# Fitting a minibinder to a DUF4440 domain-containing protein

A tryptophan sits in a loop of our target, a DUF4440 domain-containing protein, offering a broad ring for packing and an NH group for hydrogen bonding. A helical minibinder of 76 residues is modelled against it and the surrounding surface. All structures and binding effects here are computed, and none is measured.

Target sequence: MKTDVILDQDEVAIQQIFSQLATAWNTGDAVAFGQCLTKDCDYVTFTGQHIKGRQENQQIHHDLFNSWALKGSILHAGSEPPTIAFLSDAIALIHSTGTIQLRFQKKPPIDRLSIQTTVLIKTGDGWKVRAFHNCRVQKPGLFQRLLMAFKSK

Starting binder: DDDDRERRRARKFRKFYKIYDKAPDDDDPDDSFSKYLKKNDDDDDSDLTQEVLDEFLEHMFEYEWDMILRKRRRRR

Predicted starting complex, target first:
Amino acid sequence: MKTDVILDQDEVAIQQIFSQLATAWNTGDAVAFGQCLTKDCDYVTFTGQHIKGRQENQQIHHDLFNSWALKGSILHAGSEPPTIAFLSDAIALIHSTGTIQLRFQKKPPIDRLSIQTTVLIKTGDGWKVRAFHNCRVQKPGLFQRLLMAFKSK
Amino acid sequence: DDDDRERRRARKFRKFYKIYDKAPDDDDPDDSFSKYLKKNDDDDDSDLTQEVLDEFLEHMFEYEWDMILRKRRRRR
Repeated sequence: MKTDVILDQDEVAIQQIFSQLATAWNTGDAVAFGQCLTKDCDYVTFTGQHIKGRQENQQIHHDLFNSWALKGSILHAGSEPPTIAFLSDAIALIHSTGTIQLRFQKKPPIDRLSIQTTVLIKTGDGWKVRAFHNCRVQKPGLFQRLLMAFKSK
Repeated sequence: DDDDRERRRARKFRKFYKIYDKAPDDDDPDDSFSKYLKKNDDDDDSDLTQEVLDEFLEHMFEYEWDMILRKRRRRR
């Protein structure tokens, strides 16, 4: 058998949305990024900022993709596939991981992963992101590690 | 010793800030970063230099993200 799992059409379409988002990021295409979102999408950044709607998200991501820090950055999906839970025929809840490799970084920073909760809805134009919540996976900071080392005797 | 390593780390971090801060005269500091990294590629400290660069870039990612969001709030 070519695969152990046969994906249905909705699972394939949802995976294509995530592929389209990654491609938009990796080519700096804010218009393509915005087209993956519903007009009223709720987008929460890894810093806890709430961006409301496709239009604002598109403009902010345009500025981001042209910023010195983020231009030319590469979004890498985590090694494990996203988990998909269908809440209804038209609503999906997804968890996924990823990281952003910045210019001049030799390797993706796998020790600074993000995890996302994403809600997609099936519209007349296909599946779109209705809500996105990004969270940086945190580990003890350098200061905390130094405090622990200072107490180690 | 750990104090010496922390002094070298701080000096490298400040150097990266200086390269970034000069960007208005150069439009894009990328050439200066590339030259600095090539110049330091084969020295004894190259692993520490890359470690500090990674920390600096993460800091600048957070900084520039915040600045973009602040700019949009001011336009209200």

The binder's first two helices approach this tryptophan, Trp68, and helix 2 also meets target Phe104. Helix 3 runs past both and on to the target helix bearing Ile60. Each mutant is built on the template, meaning the best design so far, and its edits carry forward only if it is predicted to bind better.

## Around the target's Trp68 and Phe104

The p.Tyr20Phe + p.Phe33Asn mutant is predicted to bind far less tightly than the template. In the template, binder Tyr20 in helix 1 rests on target Trp68, and Phe33 in helix 2 touches both Trp68 and Phe104. The mutant cannot be placed reliably on the target. A small polar amide is probably a poor partner for those rings, though the lost tyrosine hydroxyl may also matter.

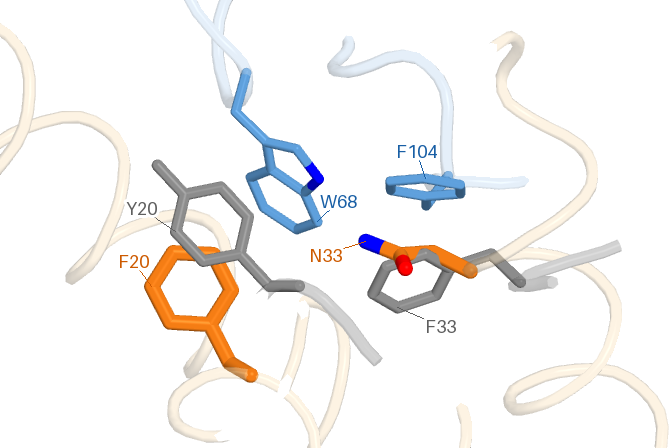
The p.Tyr20Phe + p.Phe33Asn edits, with old side chains in gray, new ones in orange, and target Trp68 and Phe104 in blue. Here and below, any dashes link polar atoms that lie close in one sampled model; some don't hold up in repeat predictions, and the text doesn't count them.

With p.Asp28Glu, the prediction comes down to this: binding is about the same. Neither acid at this helix 2 position keeps a lasting contact with the target, so the extra methylene apparently has little to act on.

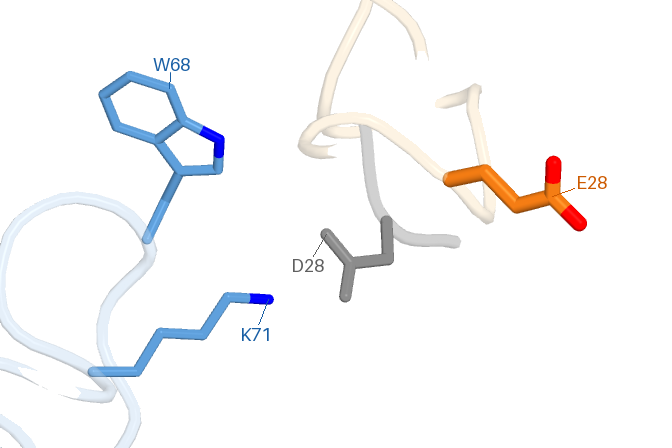
The p.Asp28Glu edit, shown with target Trp68 and Lys71.

Between the template and p.Leu57Phe + p.Ile68Leu, the better predicted binder is the template. In helix 3, Phe57 keeps the leucine's contacts with target Trp68 and Phe104 and adds Leu102, while Leu68 meets target Asp63 and Leu64 as isoleucine does. Elsewhere, binder Asp30 loses its salt bridge to Lys71, Gln50 its hydrogen bond to the Phe104 backbone, and Met60 its contact with Trp68. The larger ring may be displacing its neighbours.

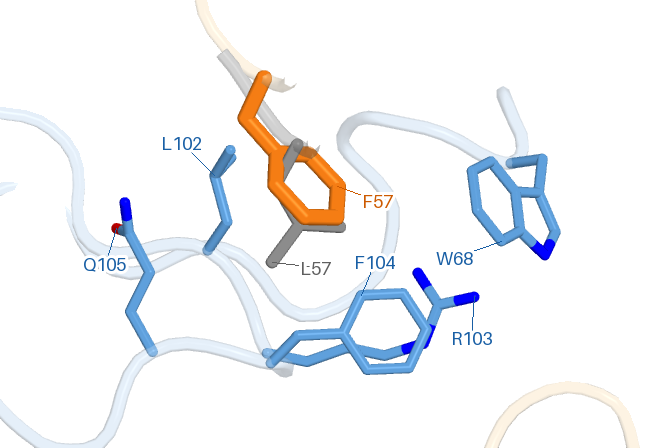
The p.Leu57Phe edit among target Trp68, Leu102 and Phe104.

## Helix 3 and the loops beside it

The affinity of p.Leu57Ile + p.Trp65Ser is estimated to be lower than the template's. Binder position 57 trades target Trp68 for Leu102, and binder Asp30 loses its bonds to Trp68 and Lys71. Where binder Trp65 covers target Thr45, Thr47 and Leu64, serine only grazes Gln49 and Leu64. Lost nonpolar coverage at either position could explain the decline.

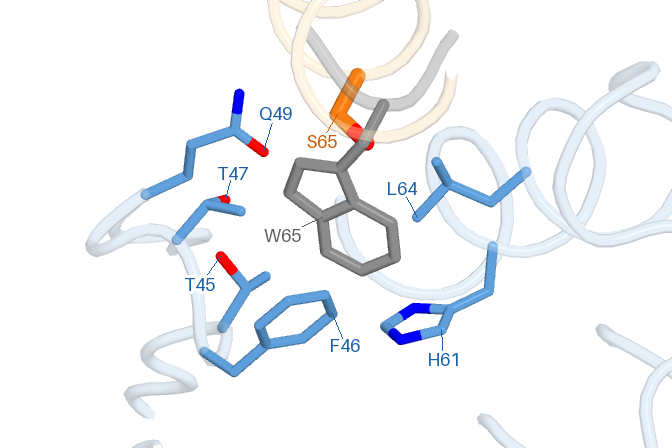
The p.Trp65Ser edit facing target Thr45, Thr47, Gln49 and Leu64.

In silico, p.Trp65Tyr should leave affinity about where it is. The binder's tyrosine still covers target Thr45 and Leu64, and exchanges Thr47 for Phe46. A smaller ring seems to be enough for this patch.

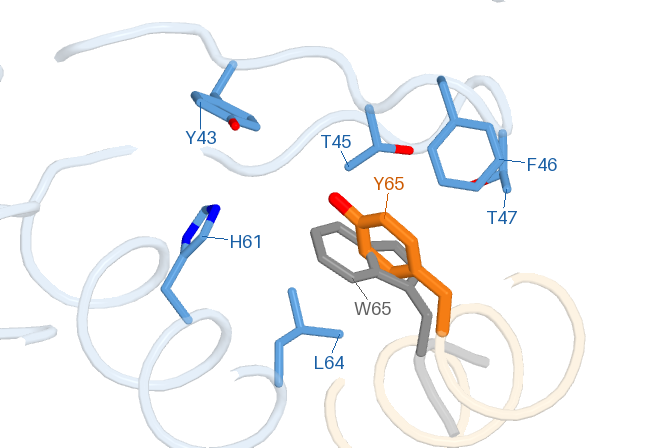
The p.Trp65Tyr edit beside target Thr45, Phe46, Thr47 and Leu64.

Carrying p.Phe61Ala + p.Glu62Asp, the binder is expected to attach more firmly, and this mutant becomes the template. Midway along helix 3, Phe61 lies against target Phe46 and Leu70, whereas alanine meets Leu70 and Leu102. Binder Asp62 gives up the glutamate's packing on target Phe46 but pairs with Arg112 as well as Arg136, while binder Glu58 lets go of Arg136. Shorter side chains may let the helix settle more comfortably, although neither edit is tested alone.

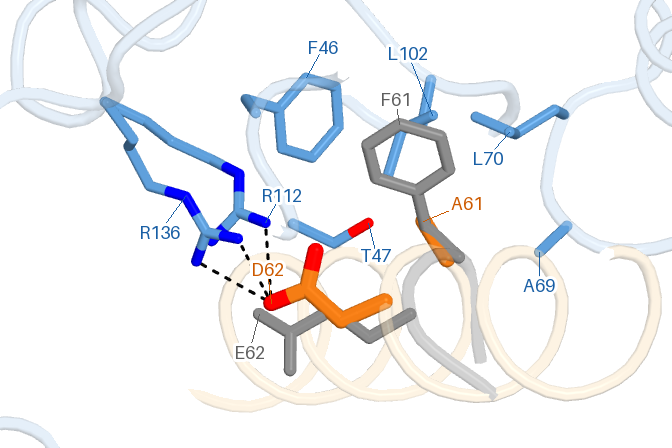
The p.Phe61Ala + p.Glu62Asp edits with target Phe46, Leu70, Leu102, Arg112 and Arg136.

The complex with p.Glu6Arg + p.Asp30Gly + p.Glu58Pro is computed to be far weaker than the template's. No dependable arrangement emerges, so only the old contacts offer clues. Binder Glu6 in helix 1 merely brushes target Met148, but Asp30 bonds to target Trp68, Lys71 and Arg103, and Glu58 to Gln105 and Arg112. Glycine and proline remove those carboxylates, and both tend to destabilize helices, so either could do the damage.

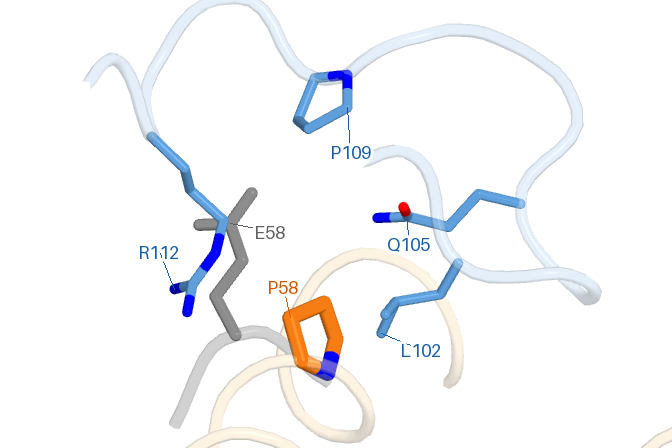
The p.Glu58Pro edit near target Gln105, Pro109 and Arg112.

For p.Gln50Glu + p.Met60Ala + p.Ile68Thr, the forecast is simple: it binds worse. Binder position 50 loses its hydrogen bond to the target's Phe104 backbone, plausibly because glutamate lacks the amide donor. Ala60 falls short of target Trp68, and binder Glu64 also leaves that residue. Thr68 keeps target Asp63 but swaps Leu64 for Ile60. The cost cannot be divided among these helix 3 edits.

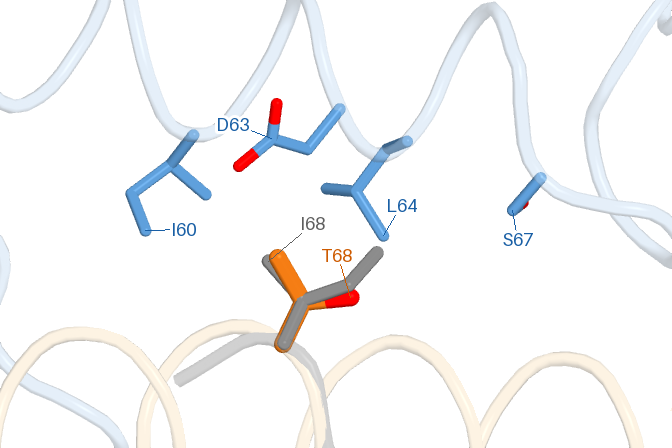
The p.Ile68Thr edit against target Ile60, Asp63 and Leu64.

Of the template and p.Pro29Ile + p.Trp65Tyr + p.Arg72Met, the better modelled binder is the mutant, which becomes the new template. In helix 2, Ile29 touches target Trp68 as proline does, and nearby binder Asp26 gains contact with Trp68 and a salt bridge to Lys71. Tyr65 exchanges target Leu70 for Phe46. Late in helix 3, Met72 lies on target Glu56 and Ile60, without the arginine's salt bridge. Since tyrosine alone made little difference on the starting design, the other edits are likelier contributors, perhaps through a backbone freed of proline.

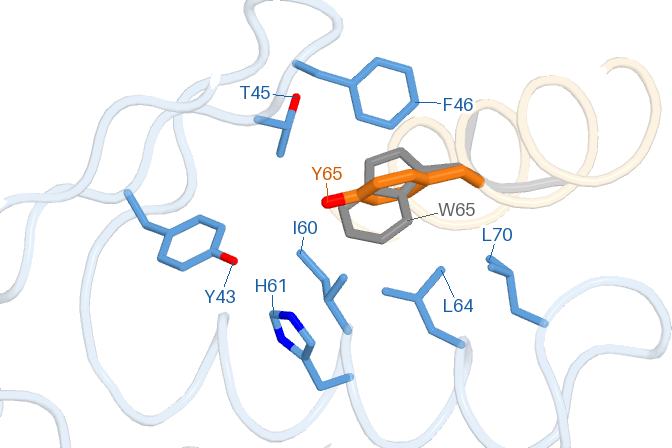
The p.Trp65Tyr edit among target Thr45, Phe46, Leu64 and Leu70.

## The target's arginines and the strand at Gln49

The estimated affinity of p.Asp30Tyr + p.Leu69Gln falls far below the template's. Binder Tyr30 lies against target Trp68, Arg103 and Phe104 and bonds to the Trp68 backbone, but cannot replace the salt bridge to Arg103. In helix 3, polar Gln69 loses the leucine's contact with target Ile51. Binder Glu64 also loses its hydrogen bonds to the backbone of target Trp68 and Ala69. The new contacts appear to be poor compensation.

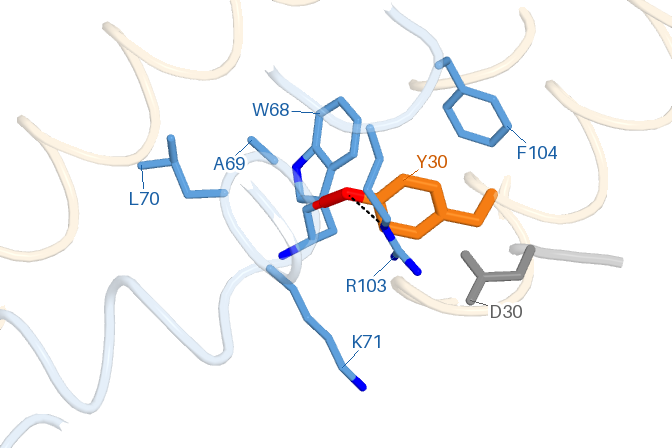
The p.Asp30Tyr edit with target Trp68, Arg103 and Phe104.

By calculation, p.Asp62Gly should hardly alter affinity. Glycine gives up the salt bridges to target Arg112 and Arg136, while hydrogen bonds appear from binder Tyr65 to His61 and from binder Asp66 to Thr47. Either these offset the loss, or the bridges are worth little, as is common for charges exposed to water.

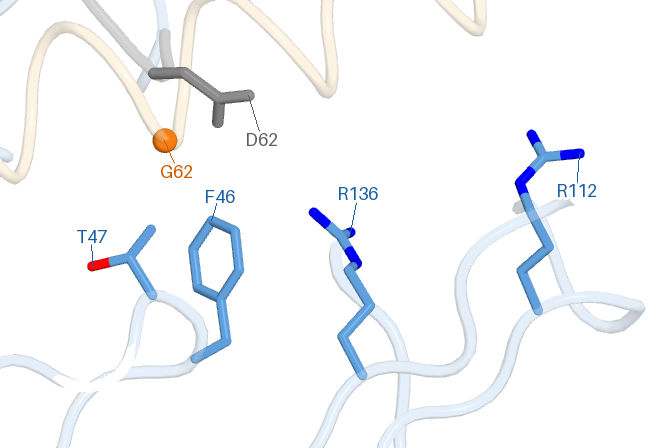
The p.Asp62Gly edit near target Phe46, Thr47, Arg112 and Arg136.

With p.Asp30Glu + p.Ala61Lys, the binder is predicted to hold on less firmly. Binder Glu30 keeps the salt bridge to target Arg103 but loses the hydrogen bond to Trp68, suggesting that length matters as well as charge. Lys61 still touches target Leu70 and Leu102, yet brings a positive charge near Arg136, where repulsion is likely.

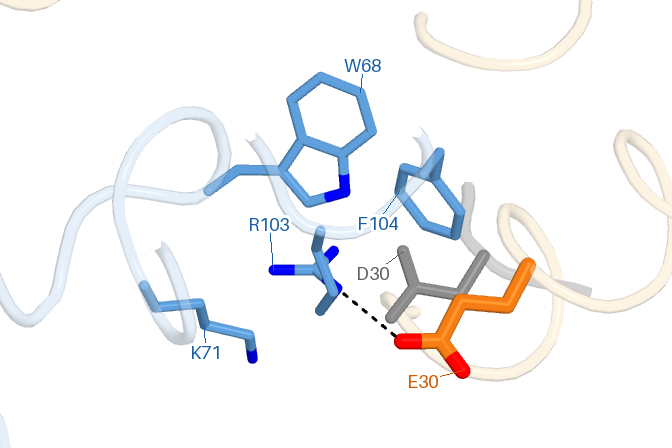
The p.Asp30Glu edit beside target Trp68, Lys71, Arg103 and Phe104.

The p.Met72Lys + p.Arg73Phe mutant is modelled to bind about as tightly as the template. Binder Lys72 stays on target Ile60 and pairs with Asp63. Phe73 replaces a hydrogen bond to target Gln49 with packing along Gln49, His50 and Ile51. This end of helix 3 seems to accept varied chemistry, unless the two effects cancel.

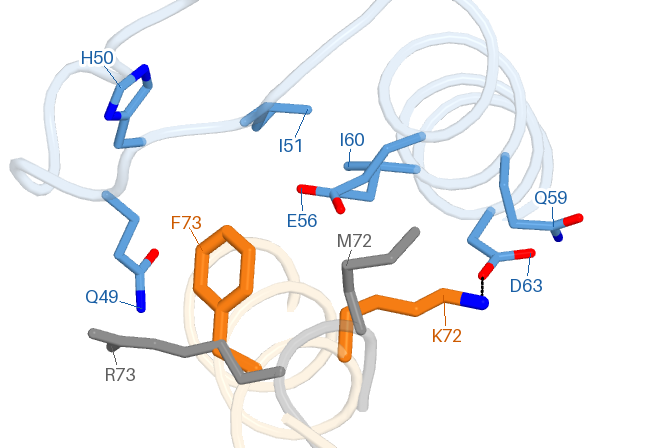
The p.Met72Lys + p.Arg73Phe edits with target Gln49, His50, Ile51, Ile60 and Asp63.

Here is the computed verdict on p.Asp30Lys + p.Asp62Glu + p.Glu64Ile: it binds far worse. There is no trustworthy model of this complex, but the template suggests two causes. Lysine would face target Arg103 with a like charge, and isoleucine cannot make binder Glu64's hydrogen bonds to the backbone of target Trp68 and Ala69. Restoring the starting glutamate at binder position 62 is a less likely cause.

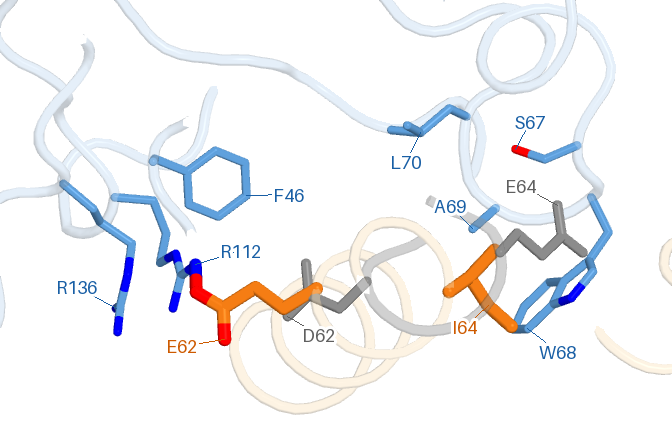
The p.Asp62Glu + p.Glu64Ile edits with target Trp68, Ala69, Arg112 and Arg136.

## Along the target's Phe104 loop

Set against p.Leu57Asp + p.Leu69Gly, the template is the better predicted binder by far. Binder Asp57 touches target Leu102 and bonds to the Phe104 backbone, but abandons the leucine's packing on Trp68 and Phe104. Gly69 leaves target Thr45, Ile51 and Ile60 and only skims Gln49. Placing a charge among nonpolar groups and stripping a side chain from a hydrophobic patch are both probably costly.

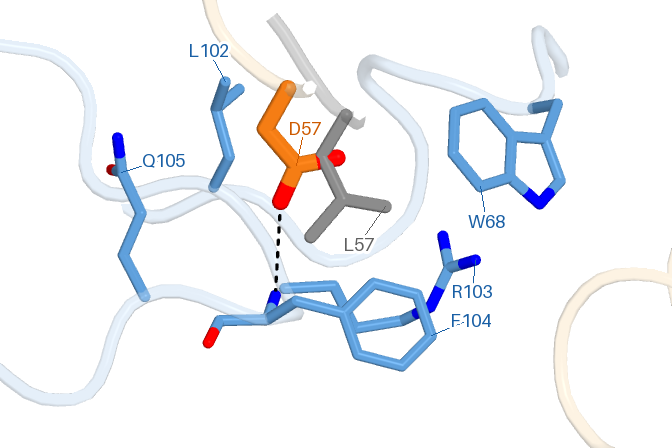
The p.Leu57Asp edit among target Trp68, Leu102 and Phe104.

The affinity of p.Glu58Asp + p.Tyr65Met is estimated to be close to the template's. Binder Asp58 retains the contacts with target Gln105 and Arg112, though it sits near the like charge of Asp111. Met65 loses target Thr45 but still covers Phe46 and Leu64, suggesting that nonpolar bulk can serve here without a ring.

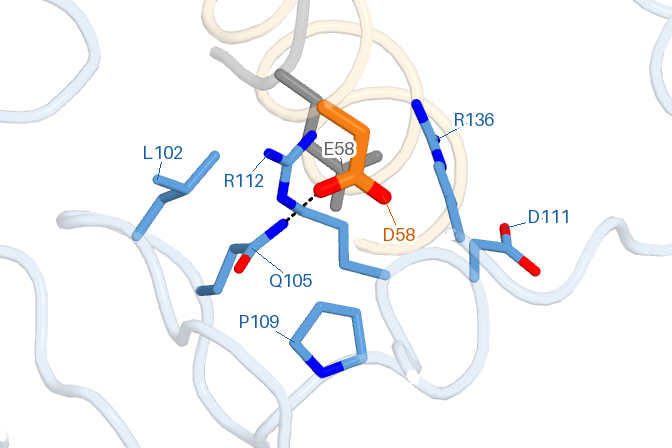
The p.Glu58Asp edit near target Gln105, Asp111 and Arg112.

In silico, p.Phe33Ile should raise affinity, and the edit joins the template. Isoleucine in helix 2 meets target Trp68 and Phe104 just as phenylalanine does, and binder Leu57 now also reaches Leu102. The smaller side chain may allow a closer fit, though the contacts change too little to settle the reason.

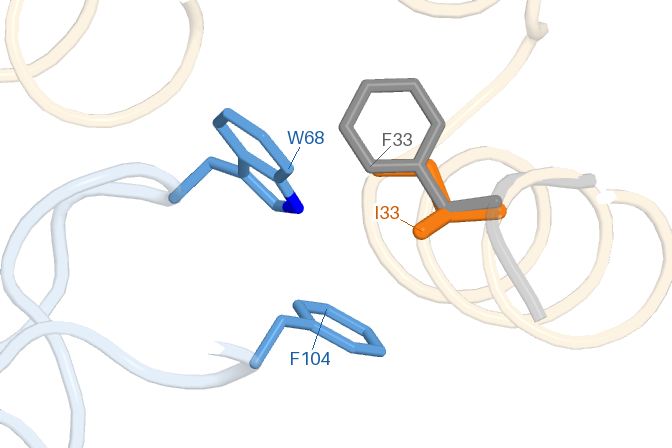
The p.Phe33Ile edit against target Trp68 and Phe104.

## The whole interface

The best design overall carries p.Pro29Ile + p.Phe33Ile + p.Phe61Ala + p.Glu62Asp + p.Trp65Tyr + p.Arg72Met. It is predicted to bind far better than the starting design, and its interface is modelled with confidence.

Final binder: DDDDRERRRARKFRKFYKIYDKAPDDDDIDDSISKYLKKNDDDDDSDLTQEVLDEFLEHMADYEYDMILRKMRRRR

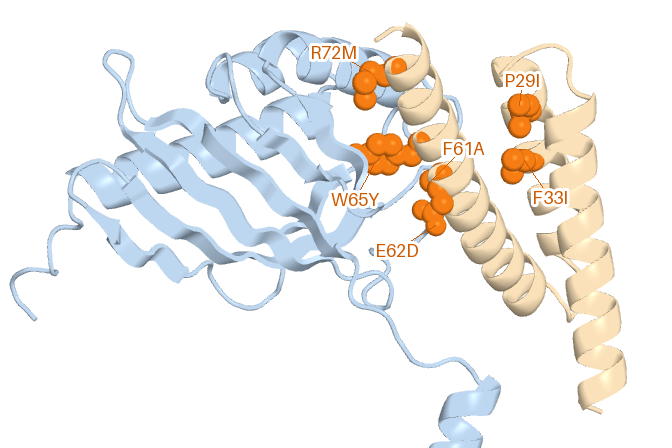
The final complex, with the target in pale blue, the binder in pale orange, and side chains that differ from the start as orange spheres.

The predictions favor a close, largely nonpolar fit around target Trp68 and Phe104. Binder Ile33 and Leu57 touch both rings, while Tyr20, Ile29, Phe56 and Met60 add to the cover on Trp68. Polar anchors flank this core: binder Asp30 to target Trp68 and Arg103, Glu64 to the backbone of Trp68 and Ala69, and Gln50 to the backbone of Phe104. Every mutant that replaces Asp30 is predicted to bind worse, although each carries other edits too.

Along the binder's helix 3, the favored pattern is a small residue at 61, a sizeable hydrophobic one at 65, and aliphatic side chains at 68 and 69 for target Ile51, Ile60 and Leu64. Binder positions 28, 62, 72 and 73 look more permissive. Most of these preferences are inferred from combined edits, and only the gain from Ile33 is isolated.

The predictions argue against polar or tiny residues at binder positions 33, 57 and 69, serine at 65, positive charges facing the target's arginines, and proline within helix 3. They favor side chains sized to cover the target's nonpolar patches while leaving the polar anchors in place.